# Designing a minibinder for an Hcp1 family effector

The target is an Hcp1 family type VI secretion system effector from Alphaproteobacteria: MDYIVLNIADKYSIKGECTLDKHADQINVLGFSTGLAMPLHMDSSGGGRSTGRVQIQDFSVTKYLDQASPKLNLACCLATELGKIEIYLIRTSGDKPIEAMTYTLENAMVSSISLNAGGNEMPVESVTFNFTKVTWSYQFETKEGDQKGKVETEYDLEKATGQGK

The starting binder, our initial lead, has 89 residues: SYNLSAHVAYILSLPQSSPEYRREMARAIRVMKRILREDAESNPDVYVLLFHNLVILIWEEKDPKIAEQLEDLLIEVNRQWIEWFKRHS

Backbone model:
């Protein structure tokens, strides 16, 4: 079973209902959406080339109403500075959950929150975060066998620069 | 102009068992390799664009052979990005 967990525990703390080992009291997330684009000119016959810069959209999550909901709503209303927040993408393979991917957002704020309530379904909140820096981390098993590898990159929206690590 | 992220979103809207998914995935991989080869040196934002899209594709991919292909590309993108940064820092 795959899990998505949101941690808000830096400058401002918002606890959820997660019970997963190493992620206790973090926020259970149903799904996420992240957007990054740059238009590319694909015609090489006449001298076209990539001329754009990356455009990064706010990071979006969906979740059921839980104990985090009042604080998330208030943080949106007050433009609360959350500091660093983390989104963990966790695969359960074999005996233990593995944090396969992590998004780290720095200088984060809740940019929007909405509630989808209608009919008899459990209400779902959509929450978006803006930020000034994002780090992508991917963990994998090396082909030599028993070692974990990691690749990581970051992008600073204020500097409009990135770095591979 | 071509929008890789929109192409990836389209791929992810397809059933993974469909012939169209496989065809469009193969095309996207060819495009990503091409822009890595041709564009990244002069516009390092390409490394970030590729990293972003490859992470999403790897997370969603259920075929382990395709996932391994995407993972190998992601590792190569990262290797080239690190070397680019060393040359320009």
């Amino acid at each position: 079973m795959d899990y998505i967990v949101l941690n808000i525990a830096d400058k401002y703390s918002i606890k959820g209902e997660c019970t997963l080992d190493k992620h206790a009291d973090q926020i259970n997330v149903l799904g996420f959406s992240t957007g990054l684009a740059m238009p590319l000119h694909m015609d090489s016959s006449g001298g076209g080339r990539s001329t754009g810069r990356v455009q990064i959209q706010d990071f979006s999550v969906t979740k059921y109403l839980d104990q985090a909901s009042p604080k998330l709503n208030l943080a949106c209303c007050l433009a609360t500075e959350l500091g660093k927040i983390e989104i963990y993408l966790i695969r359960t393979s074999g005996d233990k959950p593995i944090e396969a991917m992590t998004y780290t957002l720095e200088n984060a704020m809740v940019s929007s929150i909405s509630l989808n309530a209608g009919g008899n379904e459990m209400p779902v909140e959509s929450v978006t975060f803006n930020f000034t820096k994002v780090t992508w981390s991917y963990q994998f098993e090396t082909k030599e066998g028993d070692q974990k590898g990691k690749v990581e990159t970051e992008y600073d929206l204020e500097k409009a620069t990135g770095q591979g690590k | 102009s071509y929008n890789l992220s929109a192409h990836v979103a389209y791929i992810l809207s397809l059933p993974q068992s469909s012939p169209e998914y496989r065809r469009e995935m193969a095309r996207a991989i060819r495009v990503m390799k091409r822009i890595l080869r041709e564009d990244a040196e002069s516009n390092p934002d390409v490394y970030v664009l590729l990293f972003h899209n490859l992470v999403i594709l790897i997370w969603e991919e259920k075929d382990p052979k395709i996932a391994e292909q995407l993972e190998d590309l992601l590792i190569e993108v990262n290797r080239q990005w690190i070397e680019w940064f060393k040359r320009h820092s």

The site consists mostly of target strands, with hydrophobic residues such as Leu36, Met101, Trp136 and Tyr138 and polar ones such as Arg53 and Thr153. The binder meets it mainly through helices 3 and 4. Every structure and binding outcome here is computed, not measured.

## Trial 1

Q: Are D45Y and F51M, both in helix 3, predicted to gain or lose affinity relative to the current lead?

A: They lose a great deal. Binder Asp45 forms a salt bridge with target Arg53 and a hydrogen bond to Val54's backbone, while binder Phe51 rests against target Trp136. The variant cannot be placed reliably, so blaming the lost charge is only an inference.

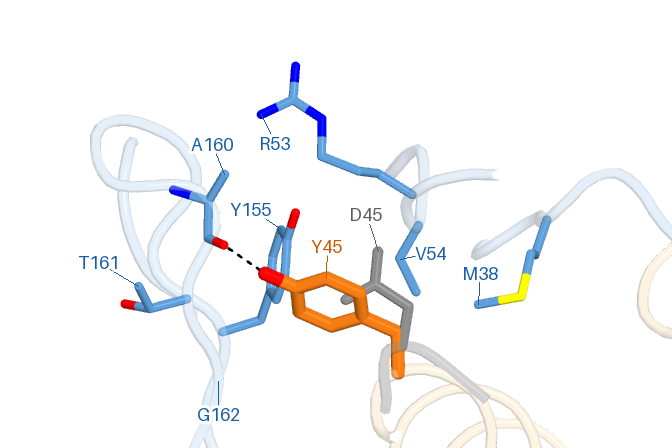
D45Y near target Arg53 and Val54, with the old side chain gray, the new one orange and target residues blue. Throughout, dashed lines are the polar contacts of just the one model drawn; the discussion ignores those that don't recur across predictions.

## Trial 2

Q: How do I58W in helix 3 and E71W in helix 4 affect predicted binding?

A: Negatively. Binder Trp58 keeps target Met101 and reaches Arg91 and Ala100, but leaves Tyr138. Binder Trp71 lacks the glutamate's hydrogen bond to target Tyr138. Neighboring contacts also loosen, so two bulky rings may be too much here.

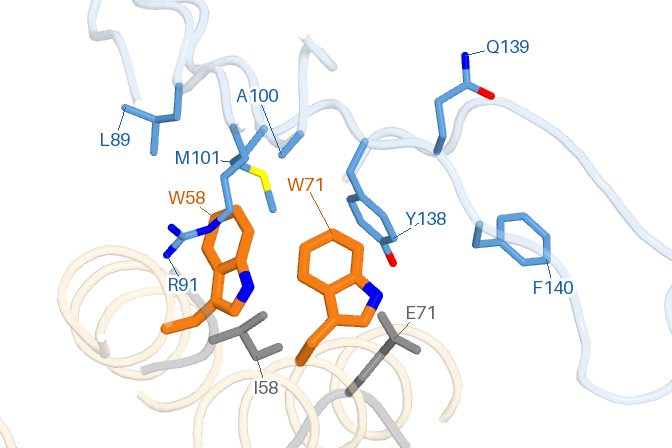
I58W and E71W near target Arg91, Met101 and Tyr138.

## Trial 3

Q: Is E60Q, in helix 3, a predicted improvement on the current lead?

A: No, it is roughly equal. Binder Glu60 only grazes target Arg91, and glutamine makes no lasting contact, so the charge seems dispensable.

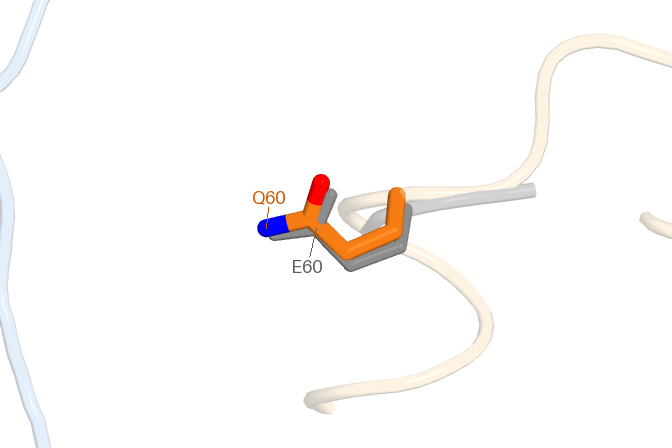
E60Q, with no target residue near enough to draw.

## Trial 4

Q: Would H52F in helix 3 and N78E in helix 4 raise or lower the expected affinity?

A: They lower it sharply. Binder Phe52 keeps the histidine's neighbors but cannot hydrogen-bond to target Leu36's backbone. Binder Glu78 adds a bond to target Lys165's backbone, while binder Trp81 loses its bond to target Thr153. The lost bonds may be responsible.

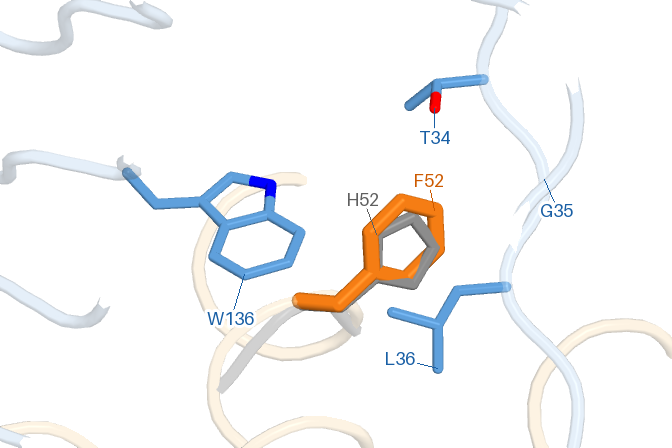
H52F near target Thr34, Gly35, Leu36 and Trp136.

## Trial 5

Q: What does D39M, in helix 2, do to modelled binding?

A: It improves it. Binder Asp39 hardly reaches target Ser50, whereas methionine settles against Leu40, Met42, Gly48 and Arg49. A flexible, nonpolar chain probably suits this partly greasy patch. D39M enters the current lead.

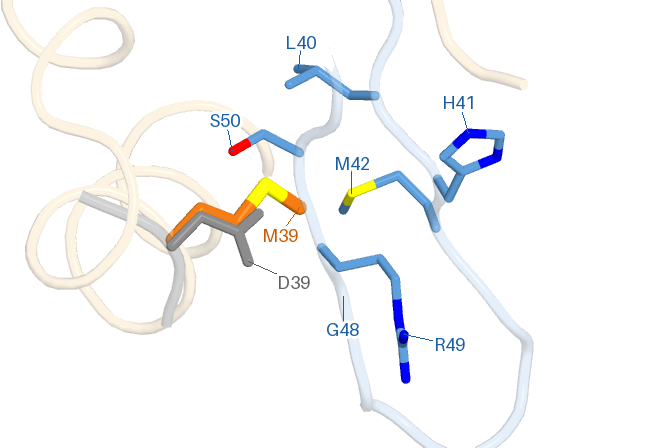
D39M near target Leu40, Met42, Gly48 and Arg49.

## Trial 6

Q: Should we expect L4F in helix 1 and R34V in helix 2 to beat the current lead?

A: No, they about match it. Binder Phe4 just brushes target Leu40, which leucine misses. Binder Val34 gives up the arginine's hydrogen bonds to the target backbone at Asp43 and Gly47, apparently at little cost.

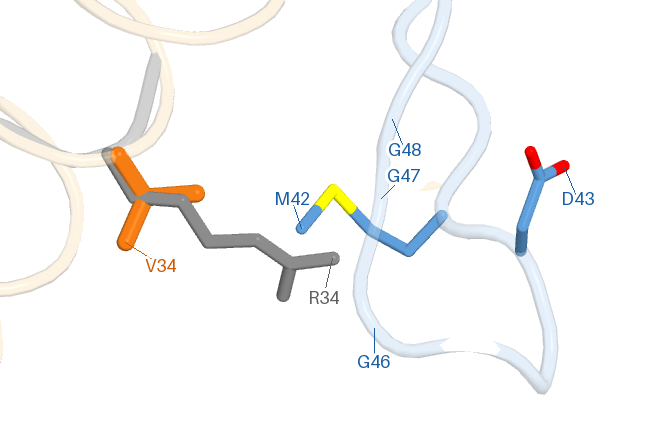
R34V near target Met42, Asp43 and Gly47.

## Trial 7

Q: Is affinity predicted to rise or fall with S5E in helix 1 and W81E in helix 4?

A: It rises. Binder Glu5 lies against target Leu36, replacing the serine's hydrogen bond to that backbone. Binder Glu81 bonds to target Thr153, as tryptophan does, and adds a bond to Gly164's backbone. That bond may help, though neither change is tested alone. Both are kept.

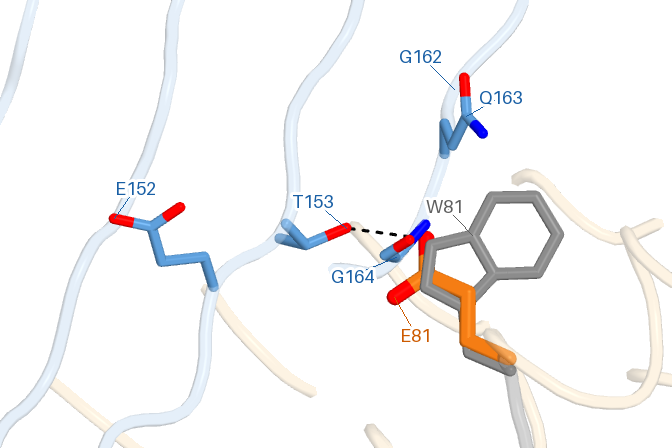
W81E near target Thr153, Gln163 and Gly164.

## Trial 8

Q: How does predicted binding respond to I75K, in helix 4?

A: It hardly moves. Binder residue 75 touches target Phe140 either way, perhaps because lysine's hydrocarbon stem can stand in for isoleucine.

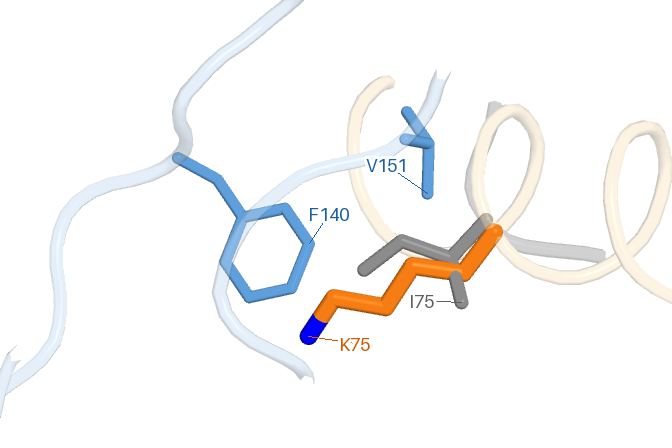
I75K near target Phe140 and Val151.

## Trial 9

Q: Does F85S, in helix 4, improve on the current lead in the predictions?

A: No, the two are about level. Binder Phe85 covers target Gly162 and Gln163, while serine only skims Gln163 and Gly164. The ring seems to contribute little.

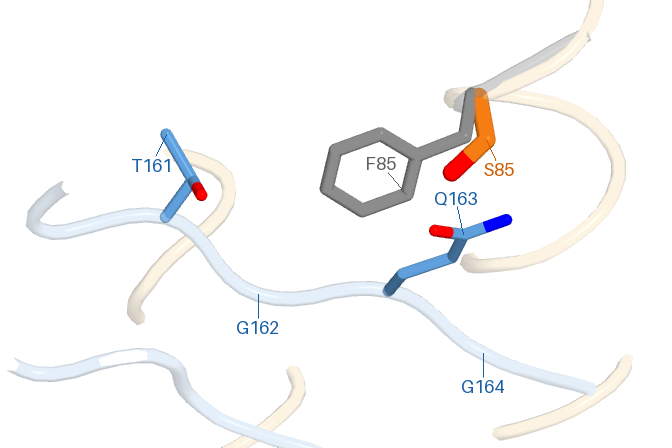
F85S near target Gly162, Gln163 and Gly164.

## Trial 10

Q: Do D45A in helix 3 and E81T in helix 4 gain or lose computed affinity?

A: They lose heavily. Binder Ala45 forfeits the salt bridge to target Arg53 and hydrogen bonds to Val54 and Tyr155. The shorter binder Thr81 bonds to neither target Thr153 nor Gly164. Two polar anchors vanish together, so their shares cannot be separated.

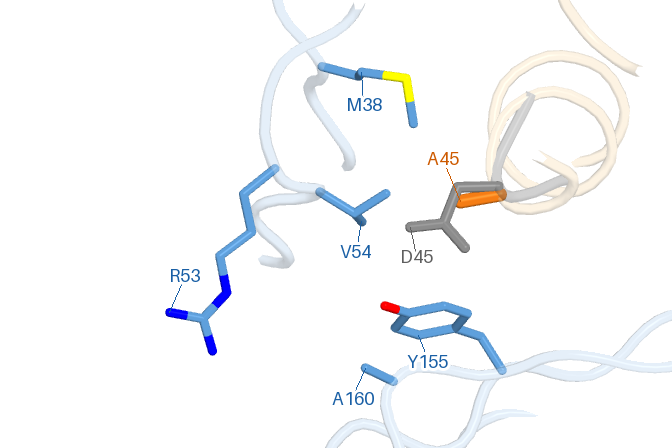
D45A near target Arg53, Val54 and Tyr155.

## Trial 11

Q: How is predicted binding affected by Y2F in the N-terminal loop and R34E in helix 2?

A: It isn't, really. Binder residue 2 bonds to target Leu40 backbone to backbone, which needs no tyrosine hydroxyl. Binder Glu34 drops the arginine's contacts with target Met42 and Asp43, again suggesting they are optional.

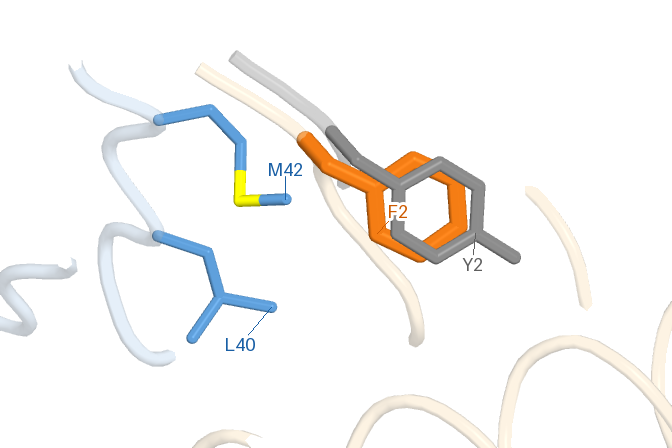
Y2F near target Leu40 and Met42.

## Trial 12

Q: Is F51T, in helix 3, expected to outdo the current lead?

A: No, it roughly ties. Binder Thr51 retains target Trp136 but loses the phenylalanine's contacts with Val151, Glu152 and Thr153. This tolerance points toward D45Y as the problem in trial 1, although methionine at 51 is never tested alone.

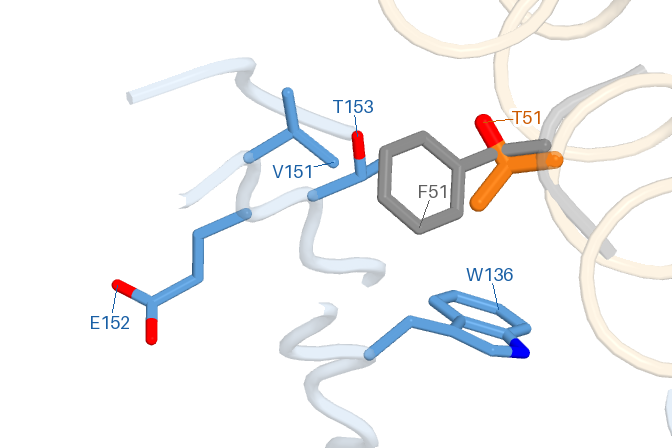
F51T near target Trp136, Val151 and Thr153.

## Trial 13

Q: Does S1Y, at the binder's N-terminus, add or subtract predicted affinity?

A: Neither, to speak of. Tyrosine leans on target Leu40 and His41, which serine scarcely meets, but contact from a presumably mobile chain end may be worth little.

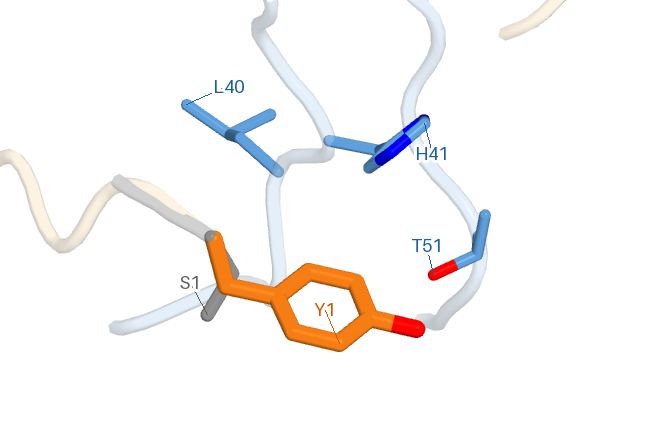
S1Y near target Leu40 and His41.

## Trial 14

Q: What effect do N43Y, in the loop before helix 3, and V55M, within that helix, have on modelled binding?

A: A positive one. Binder Tyr43 trades the asparagine's hydrogen bonds to target Ser50 and Gly52 for packing against Arg49 and Ser50. Binder Val55 touches only target Met101, but methionine also reaches Tyr103, Trp136 and Tyr138. Filling this aromatic cluster plausibly helps, though the credit belongs to the pair. Both join the current lead.

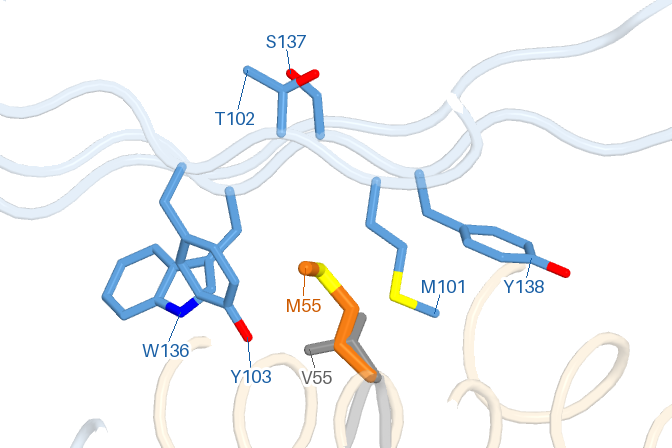
V55M near target Met101, Tyr103, Trp136 and Tyr138.

## Trial 15

Q: Are E5R in helix 1 and E81V in helix 4 a predicted improvement?

A: No, a step backward. Binder Arg5 hydrogen-bonds to target Gln57, where glutamate only grazes Gly35 through Ala37. Binder Val81 cannot form the side-chain bonds to target Thr153 and Gly164, a plausible cause that echoes trial 10.

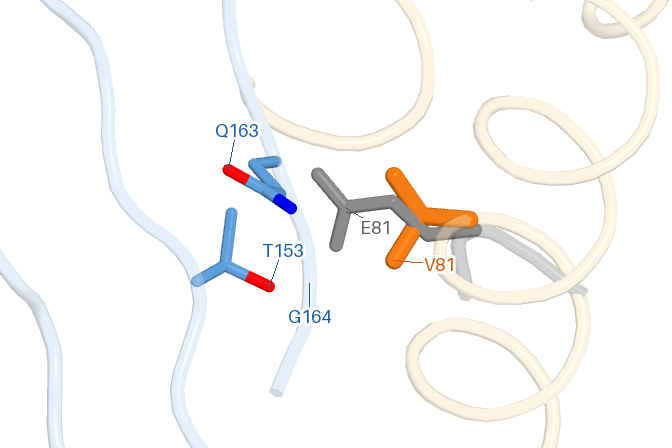
E81V near target Thr153, Gln163 and Gly164.

## Trial 16

Q: Would L49F, in helix 3, gain or lose expected affinity?

A: Neither, really. Phenylalanine keeps the leucine's contacts with target Leu36, Met38 and Leu40 and adds Ala37 and Val54. Binder Tyr2 loses its backbone bond to target Leu40, which may offset the extra packing.

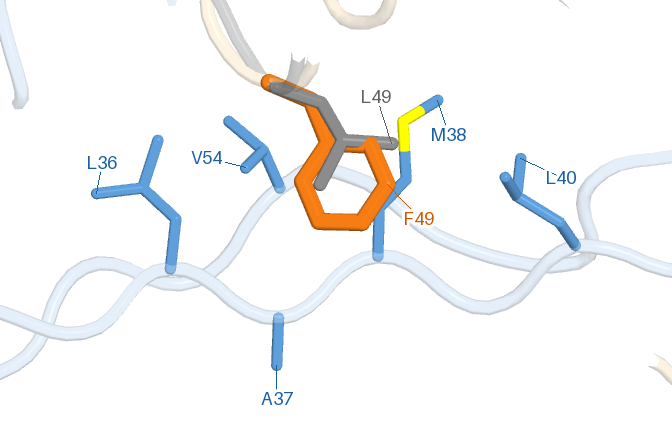
L49F near target Leu36, Met38, Leu40 and Val54.

## Trial 17

Q: How do E71D and F85Y, both in helix 4, alter predicted binding?

A: Very little. Binder Asp71 leaves target Phe140 but preserves the hydrogen bond to Tyr138. Binder Tyr85 gains a bond to target Gly162's backbone, while binder Glu81 loses one to Gly164's, perhaps an even trade.

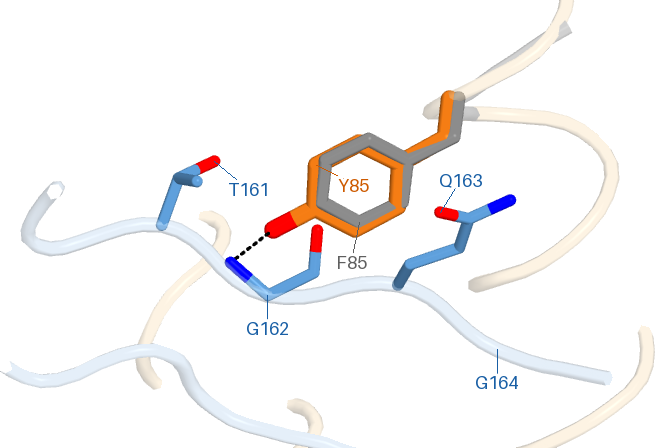
F85Y near target Gly162, Gln163 and Gly164.

## Trial 18

Q: Are V46M in helix 3 and E71F in helix 4 predicted to surpass the current lead?

A: No, they fall far behind. Binder Met46 extends beyond target Met38 to Leu40 and Ser50, while binder residues 2 and 35 lose contacts with that leucine, possibly through crowding. Binder Phe71 touches more of the target but cannot hydrogen-bond to Tyr138. Either change could be responsible.

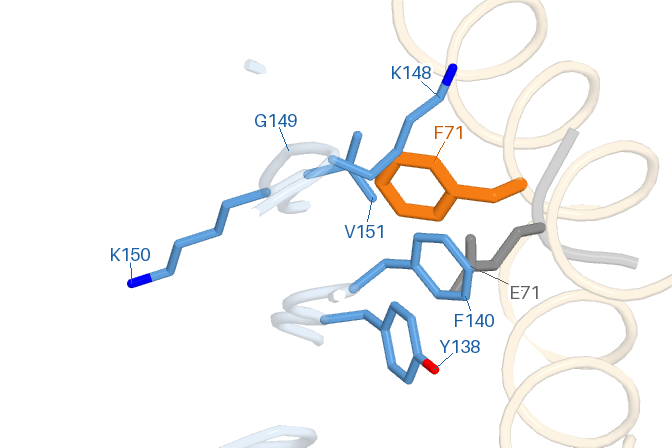
E71F near target Tyr138, Phe140 and Val151.

## What the target wants

The best design, from trial 14, carries S5E, D39M, N43Y, V55M and W81E and is predicted to bind far better than the start: SYNLEAHVAYILSLPQSSPEYRREMARAIRVMKRILREMAESYPDVYVLLFHNLMILIWEEKDPKIAEQLEDLLIEVNRQEIEWFKRHS

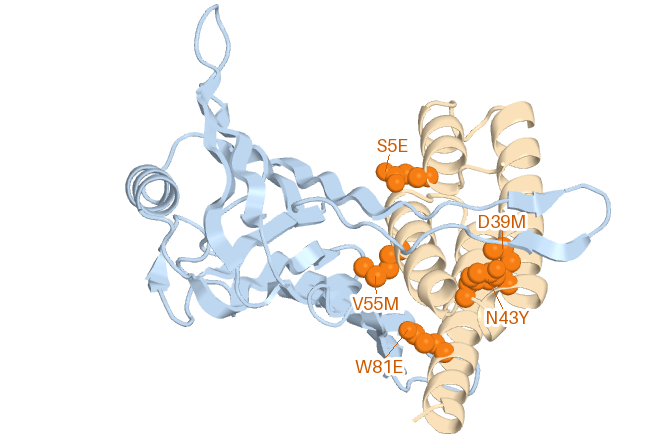
The final complex, with the target pale blue, the binder pale orange and the changed side chains as orange spheres.

The predictions favor flexible hydrophobic side chains against the target's nonpolar patches. The clearest case is binder Met39, beside target Leu40 and Met42. Binder Met55 in the target's aromatic cluster is favored together with Tyr43. Binder Leu49, His52, Ile58 and Trp59 complete the helix 3 face, reaching target Leu36, Trp136, Tyr138 and Arg91, respectively.

They also favor acidic anchors: binder Asp45 for target Arg53, glutamate or aspartate at 71 for target Tyr138, and binder Glu81 for target Thr153. This evidence comes from paired changes, but it argues against removing the charge at 45, placing aromatic rings at 71 or shortening 81 to threonine or valine. H52F with N78E is also best avoided.

Binder positions 1, 34, 51, 60, 75 and 85 tolerate the changes tried. Extra contact alone does not ensure better predicted binding, particularly when it costs a polar anchor.